The target is a response regulator from Solirubrobacterales.

Target sequence: MSRVLVVDDDPDIVDLLRLRLELAGHTVRTASNGELGWEAILDEVPDLAVLDVSMPRLDGLSLTRRLRGHAETAGLPILVLTAAVQTADAENAIAAGATAYAKKPFSPKALALRVQAMLEDPGA

Starting nanobody, numbered sequentially: QVQLVESGGGLVQPGGSLRLSCAASGFKFSYYNMYWVRQAPGKGPEWLSHMYANGAYAKYTDSVKGRFTISRDNAKNTLYLQMNSLKPDDTAVYYCVAESMGLIPEKYWGQGTQVTVSS

Folding the sequences together gives this model.
């Protein structure tokens, strides 16, 4: 069982991801924008974060960069969700320090499997 | 055609050092998270270390923490493992592994390089 934070301003995406990740046995917290996501992470560092890129206030890539620059979260596994189909979006996710990325639309089953694989980092 | 080619293995005495290299070709190296994995005779694979695609973070298993250092040079498409204070228990075939960042990841393995630590 792992603690996952989902940060996305689309309530339908949040509900879908919460349902799928809870069915996979994770404990899920949610935040509706990047600033609330940051506050939630500072309150309790999760085992993994799923961050939507296109959010008001603090976008998902900016939040990723902030987390990488913060000592307590620098190693946090981060999956970013992007709506873009351009090569530049993958490069931006890499430069921000994301662990993985997924394009929308995505398979909820595939996302849950990716999250599980990221949490089972065998490098321990 | 994807290739990962490890090199730098060999015979070394306990307490010695080796530097492993992994040369990558046939894919965009800078888009992949990289790992070092070893497999000792009669044992399952041990995942030693990984480094994110941008090179900003590295993680180590407890058995090598403080002795081994992972690094990557994205301009040269090369991953490295600096191994210090080697012990007989470090004897194994060492593999580099590349994993893509997508939702359904692609994973590629090298052929491995032998490291033998013996007096």
């Amino acid at each position: 069982m792992s603690r996952v934070l989902v940060v996305d301003d689309d309530p339908d995406i949040v509900d879908l991801l919460r349902l799928r990740l809870e069915l996979a046995g994770h404990t899920v917290r949610t935040a509706s924008n990047g600033e609330l996501g940051w506050e939630a992470i500072l309150d309790e560092v999760p085992d993994l974060a799923v961050l939507d890129v296109s959010m008001p206030r603090l976008d998902g890539l900016s939040l990723t960069r902030r987390l990488r620059g913060h000592a307590e979260t620098a190693g946090l596994p981060i999956l970013v969700l992007t709506a873009a189909v351009q090569t530049a979006d993958a490069e931006n996710a890499i430069a921000a320090g994301a662990t993985a990325y997924a394009k929308k639309p995505f398979s909820p089953k595939a996302l849950a499997l990716r999250v599980q694989a990221m949490l089972e980092d065998p490098g321990a | 055609q994807v290739q990962l080619v490890e090199s730098g293995g060999g015979l070394v005495q306990p307490g010695g050092s080796l530097r492993l290299s992994c040369a990558a070709s046939g894919f965009k190296f800078s888009y992949y998270n990289m790992y070092w994995v070893r497999q000792a005779p009669g044992k399952g694979p041990e995942w030693l270390s990984h480094m994110y695609a941008n090179g900003a973070y590295a993680k180590y298993t407890d058995s090598v923490k403080g002795r081994f250092t992972i690094s990557r040079d994205n301009a040269k498409n090369t991953l490295y493992l600096q191994m210090n204070s080697l012990k007989p228990d470090d004897t194994a075939v060492y593999y580099c592994v590349a994993e893509s960042m997508g939702l359904i990841p692609e994973k590629y393995w090298g052929q491995g390089t032998q490291v033998t630590v013996s007096s």

Every verdict below reflects a computed structure of the complex, and neither structures nor outcomes are lab measurements.

## Variant 1

What do Tyr35→Arg and Leu103→Phe do to the starting nanobody?

Prediction: a loss. Arg35 forms a salt bridge with target Asp121, but binder Glu99 ends up near that same negative charge. Phe103 also gives up leucine's packing against target Arg114.

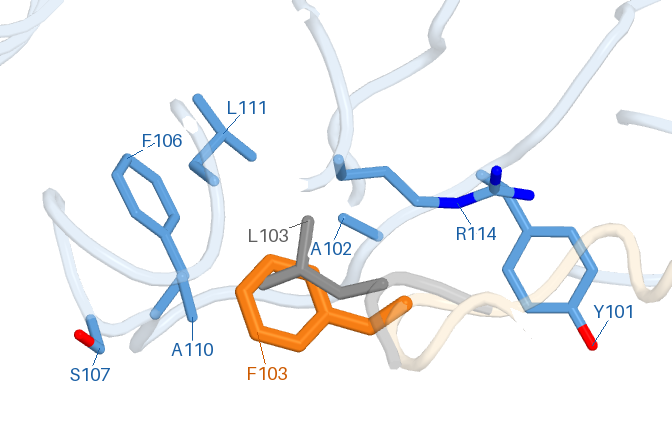
Leu103→Phe near target Ala110, Leu111 and Arg114, with the old side chain gray, the new one orange and the target blue. Each close-up shows one of several predicted models, with close polar atoms joined by dashes; the description keeps to bonds found in a majority of the models.

## Variant 2

How about Gly102→Asn with Leu103→Ser?

Prediction: a large loss. Asn102 reaches target Tyr101, but Ser103 loses the backbone hydrogen bond to it. Serine is probably too small and polar to replace leucine against target Ala102, Ala110 and Leu111.

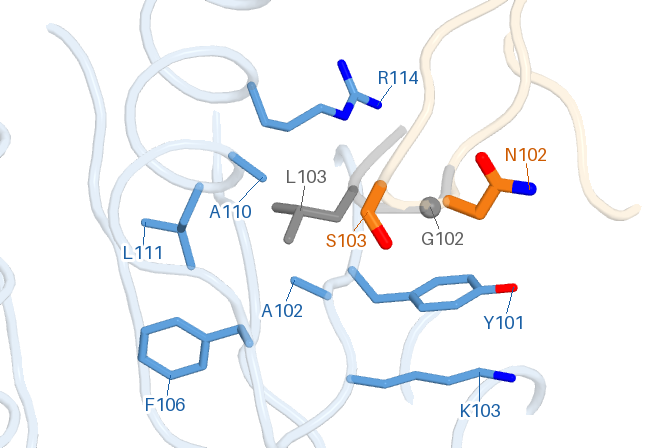
Leu103→Ser and Gly102→Asn beside target Tyr101, Ala102 and Arg114.

## Variant 3

What happens with Tyr52→Phe and Gly102→Thr?

Prediction: a gain, making this the incumbent, the design that later swaps build on. Phe52 gives up hydrogen bonds to target Gly75 and Thr99 but still rests against target Arg68. Thr102 adds packing on target Tyr101 while keeping the backbone hydrogen bond to target Arg114. Either swap could be responsible.

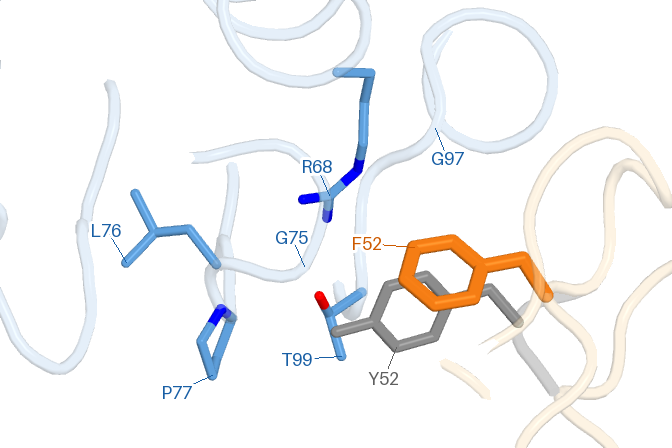
Tyr52→Phe among target Arg68, Gly75 and Thr99.

## Variant 4

Where do Asn33→His and Pro105→Leu lead?

Prediction: modelled binding is improved, and both swaps join the incumbent. His33 keeps the hydrogen bond to target Thr99's backbone and adds packing there, while Leu105 lies against target Arg114 as proline did. A closer fit may outweigh the lost salt bridge between binder Glu99 and target Arg114.

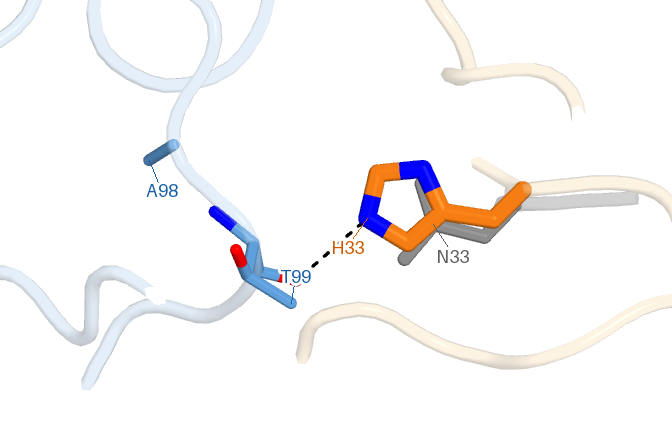
Asn33→His beside target Ala98 and Thr99.

## Variant 5

What if Phe52→Tyr accompanies Tyr57→Arg?

Prediction: the computed effect is strongly negative. Tyr52 recovers its hydrogen bond to target Thr99 but leaves target Arg68 and Gly97. Arg57 stops packing against target Gly75 and brings a positive charge near target Arg68, which plausibly repels it.

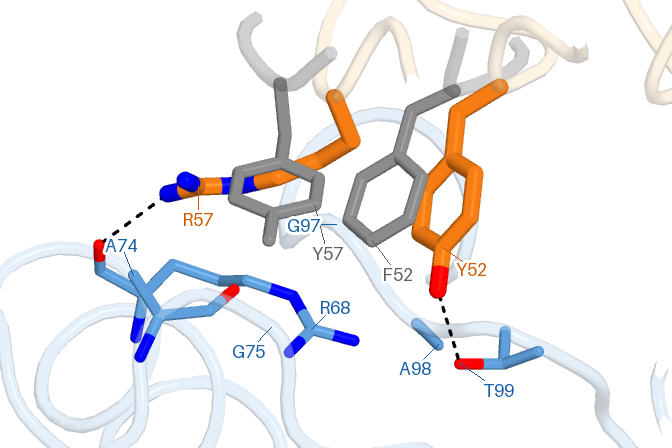
Tyr57→Arg and Phe52→Tyr near target Arg68, Ala74 and Thr99.

## Variant 6

How do Asn54→Arg and Leu105→Asn fare?

Prediction: a large loss. Arg54 drops asparagine's hydrogen bond and packing with target Ile94. Asn105 adds a hydrogen bond to target Arg114, but the backbone link between binder Leu103 and target Tyr101 disappears.

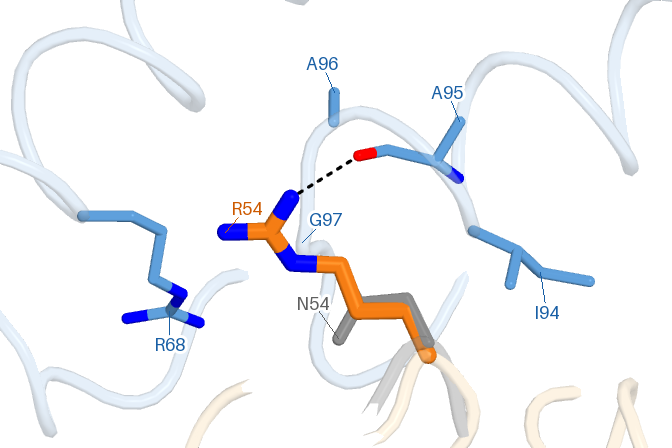
Asn54→Arg beside target Ile94, Ala95 and Gly97.

## Variant 7

What follows from His33→Asn and Leu103→Ile?

Prediction: expected binding is reduced. Both positions keep their hydrogen bonds, but Asn33 no longer presses against target Thr99, nor Ile103 against target Arg114. Side-chain shape seems to matter even when the bonding is preserved.

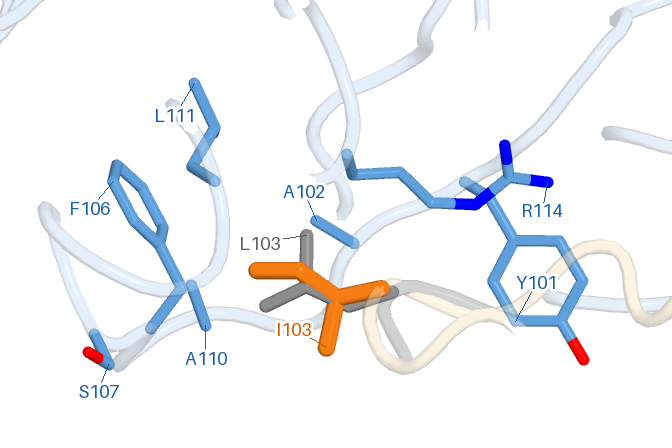
Leu103→Ile among target Ala102, Leu111 and Arg114.

## Variant 8

How about Tyr31→Phe with Lys59→Arg?

Prediction: a loss. Without a hydroxyl, Phe31 cannot hydrogen-bond to target Glu91, which pairs with binder Lys28 instead. Arg59 loses lysine's hold on target Ala124 and finds no stable replacement.

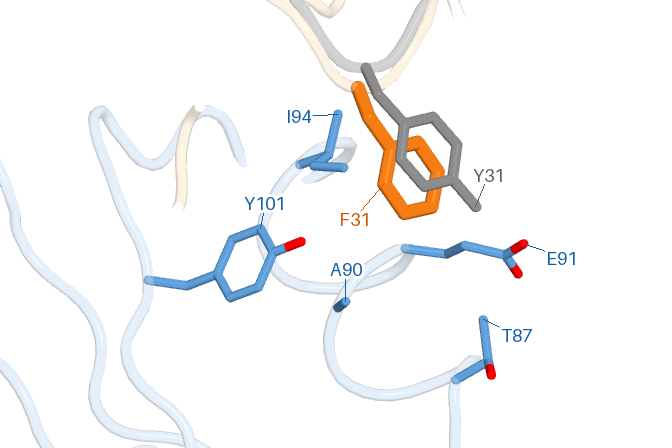
Tyr31→Phe beside target Glu91 and Ile94.

## Variant 9

What do Phe52→Lys and Leu103→Asn bring?

Prediction: a large loss. The binder has no reliable placement, so its new contacts are unknown. Putting a positive charge near target Arg68 and a polar group near target Leu111 could both be costly.

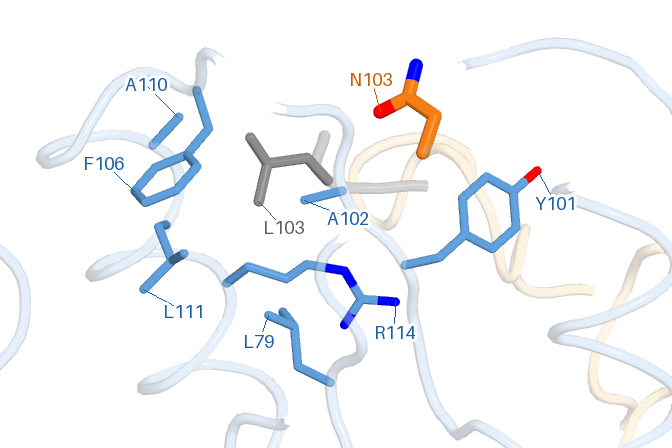
Leu103→Asn overlaid on the earlier design's pose, near target Tyr101, Ala110 and Leu111.

## Variant 10

What happens with Tyr31→His and Lys107→Arg?

Prediction: the computed effect is positive, and this becomes the incumbent. His31 stays against target Ile94 but leaves target Glu91, which forms a salt bridge with binder Lys28. Arg107 reaches target Pro122, whereas lysine had no lasting contact. The same bridge appears in variant 8, so it does not guarantee a gain.

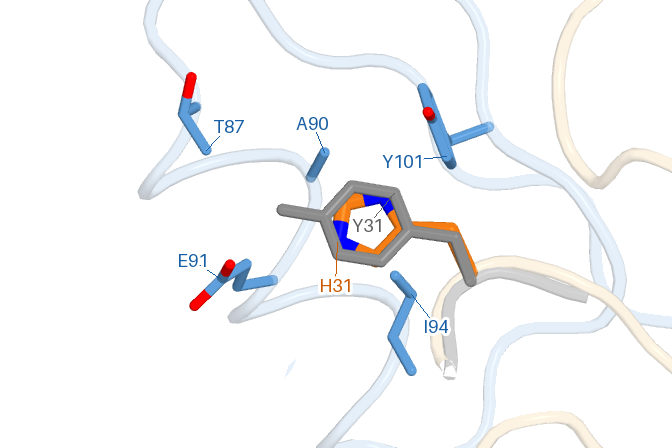
Tyr31→His near target Glu91 and Ile94.

## Variant 11

Where do His33→Thr and Ser100→Asp take the design?

Prediction: modelled binding is sharply reduced. Thr33, perhaps too short, loses contact with target Thr99. Asp100 keeps serine's backbone hydrogen bond to target Arg114 without adding a salt bridge, and binder Leu103 loses its bond to target Tyr101.

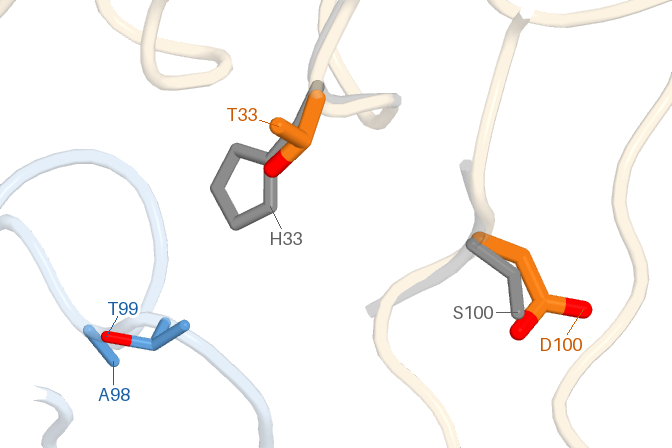
His33→Thr and Ser100→Asp with target Ala98 and Thr99.

## Variant 12

What if Leu103→Ile comes with Leu105→Glu?

Prediction: a loss. Ile103 again misses target Arg114, possibly because it branches closer to the backbone than leucine. Glu105 still lies against that arginine, but the salt bridge that appears comes from binder Glu99.

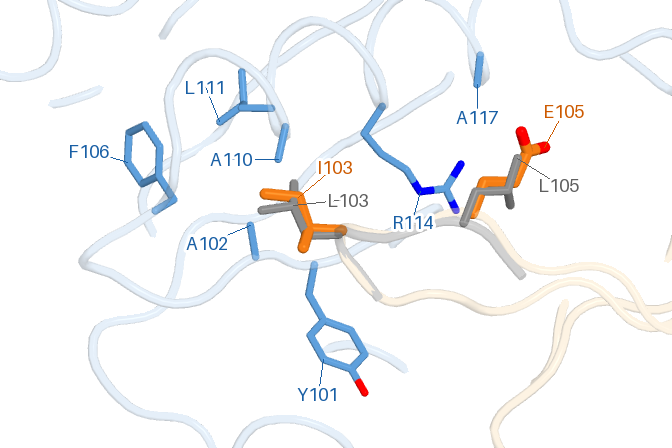
Leu103→Ile and Leu105→Glu near target Leu111, Arg114 and Ala117.

## Variant 13

And Ile104→Val with Leu105→Glu?

Prediction: the computed effect is strongly negative. Val104 loses a faint contact with target Ala110, and Glu105 only grazes target Arg114 and Ala117. Neighbouring binder Leu103 loses its bond to target Tyr101 and its packing on target Ala110, suggesting that the CDR3 loop shifts.

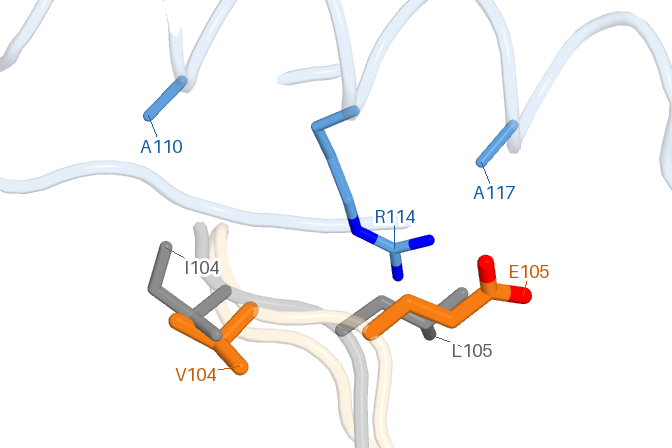
Leu105→Glu and Ile104→Val beside target Ala110, Arg114 and Ala117.

## Variant 14

How do His31→Leu and Thr102→Trp fare?

Prediction: a large loss. Both positions keep their partners, though binder Asn54 loses a hydrogen bond to target Ala95. Tryptophan's bulk may disturb the fit, but the contacts do little to explain so large a drop.

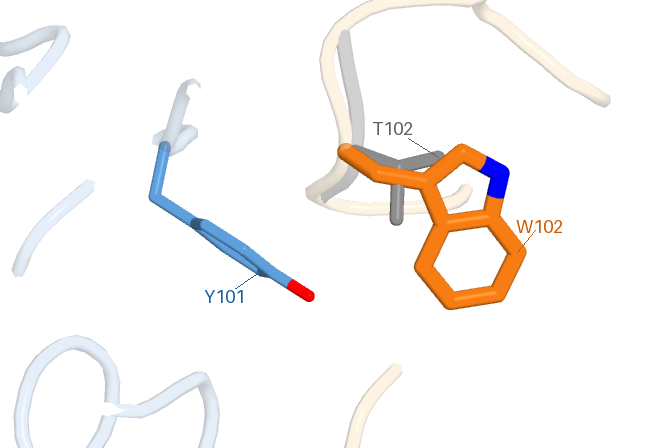
Thr102→Trp next to target Tyr101.

## Variant 15

What comes of Ala56→Gly with Leu105→Glu?

Prediction: expected binding is reduced. Position 56 has no stable target contact either way, and Glu105 stays against target Arg114. Target Asp121 gains a salt bridge with binder Arg107 but also a like-charged neighbour in binder Glu99, leaving the cause unclear.

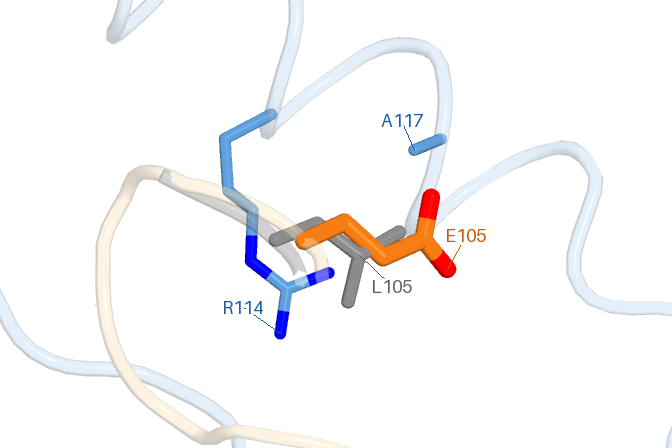
Leu105→Glu near target Arg114 and Ala117.

## Variant 16

What about Lys28→Val and Tyr35→Glu?

Prediction: modelled binding is essentially unchanged, so the incumbent stays. Val28 drops the salt bridge to target Glu91, and Glu35 trades packing on target Pro122 for a spot near negatively charged target Asp121. New contacts from binder His50 and Lys59 to the target's tail may compensate.

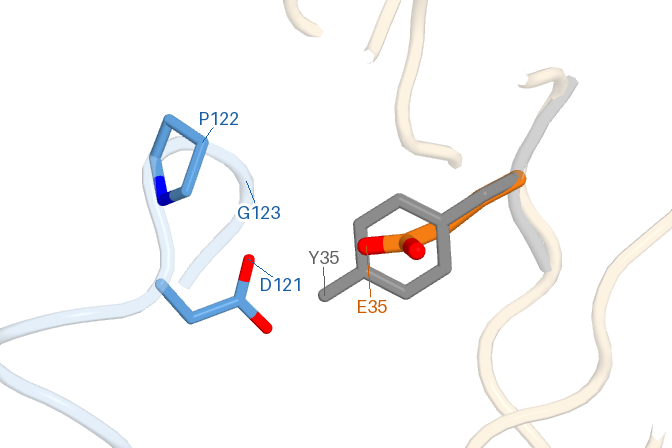
Tyr35→Glu beside target Asp121, Pro122 and Gly123.

## Variant 17

What do Tyr57→His and Leu103→His do?

Prediction: a large loss. The complex is too uncertain to read contacts from. Histidine may be a poor substitute both for tyrosine against target Ala74 and Gly75 and for leucine in its largely nonpolar patch.

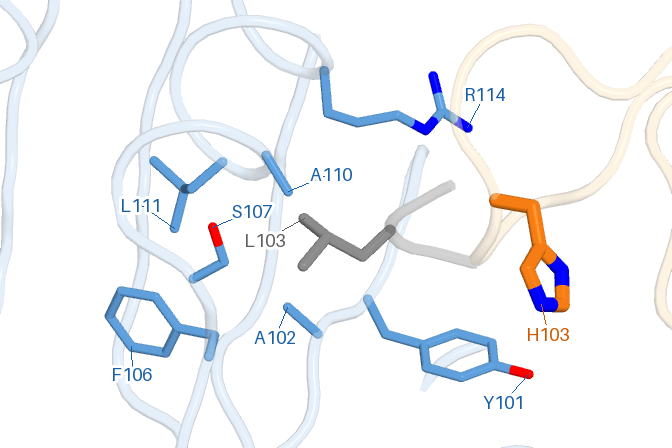
Leu103→His overlaid on the earlier design's pose, near target Ala102, Ala110 and Leu111.

## Variant 18

How does Tyr57→Ser combine with Thr102→Phe?

Prediction: expected binding is greatly reduced. Ser57 loses tyrosine's contacts with target Ala74 and Gly75, while Phe102 keeps threonine's partners. Binder Phe52 leaves target Arg68 and binder Asn54 loses its bond to target Ala95, suggesting that CDR2 loosens.

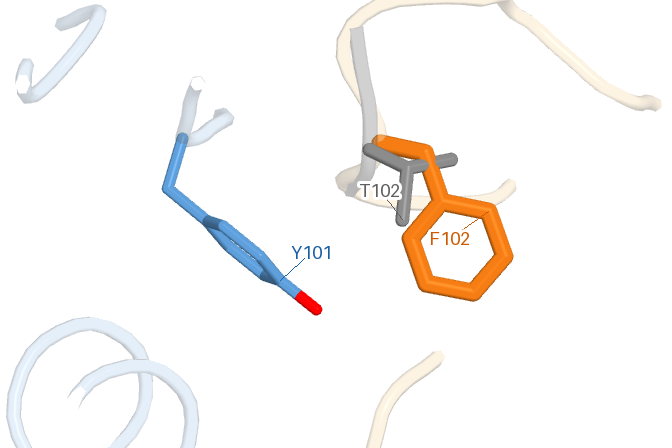
Thr102→Phe next to target Tyr101.

## What this target wants

The best design is variant 10, a large predicted gain over the start with a confidently modelled interface. It carries Tyr31→His, Asn33→His, Tyr52→Phe, Gly102→Thr, Pro105→Leu and Lys107→Arg.

Final sequence: QVQLVESGGGLVQPGGSLRLSCAASGFKFSHYHMYWVRQAPGKGPEWLSHMFANGAYAKYTDSVKGRFTISRDNAKNTLYLQMNSLKPDDTAVYYCVAESMTLILERYWGQGTQVTVSS

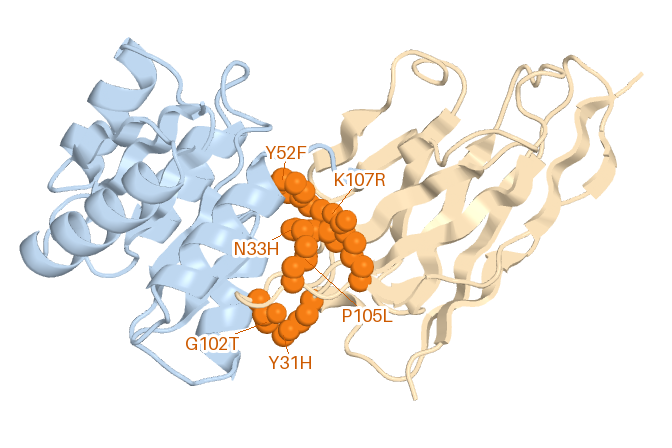
The final complex, with the target pale blue, the binder pale orange and the changed side chains as orange spheres.

Every variant pairs two swaps, so preferences at single positions are inferences. In CDR3, the predictions favor Met101 and Leu103, which hydrogen-bond to the backbone of target Tyr101 while their side chains cover the surface around it. Every variant that replaces Leu103 loses ground, even with isoleucine. Beside them, the favored choices are a compact threonine at 102, leucine at 105 against target Arg114, and arginine at 107 reaching target Pro122.

In the other loops, the predictions favor His31 and Asn54 at target Ile94, and His33 both bonding and packing with target Thr99. Aromatic rings cover the remaining patch, with Phe52 against target Arg68 and Tyr57 over target Ala74 and Gly75.

They disfavor polar residues at binder position 103, large rings at 102, glutamate at 105 and positive charge near target Arg68. New salt bridges turn up in several losing variants, so the modelled interface appears to reward close packing and intact backbone hydrogen bonds more reliably than added charge pairs.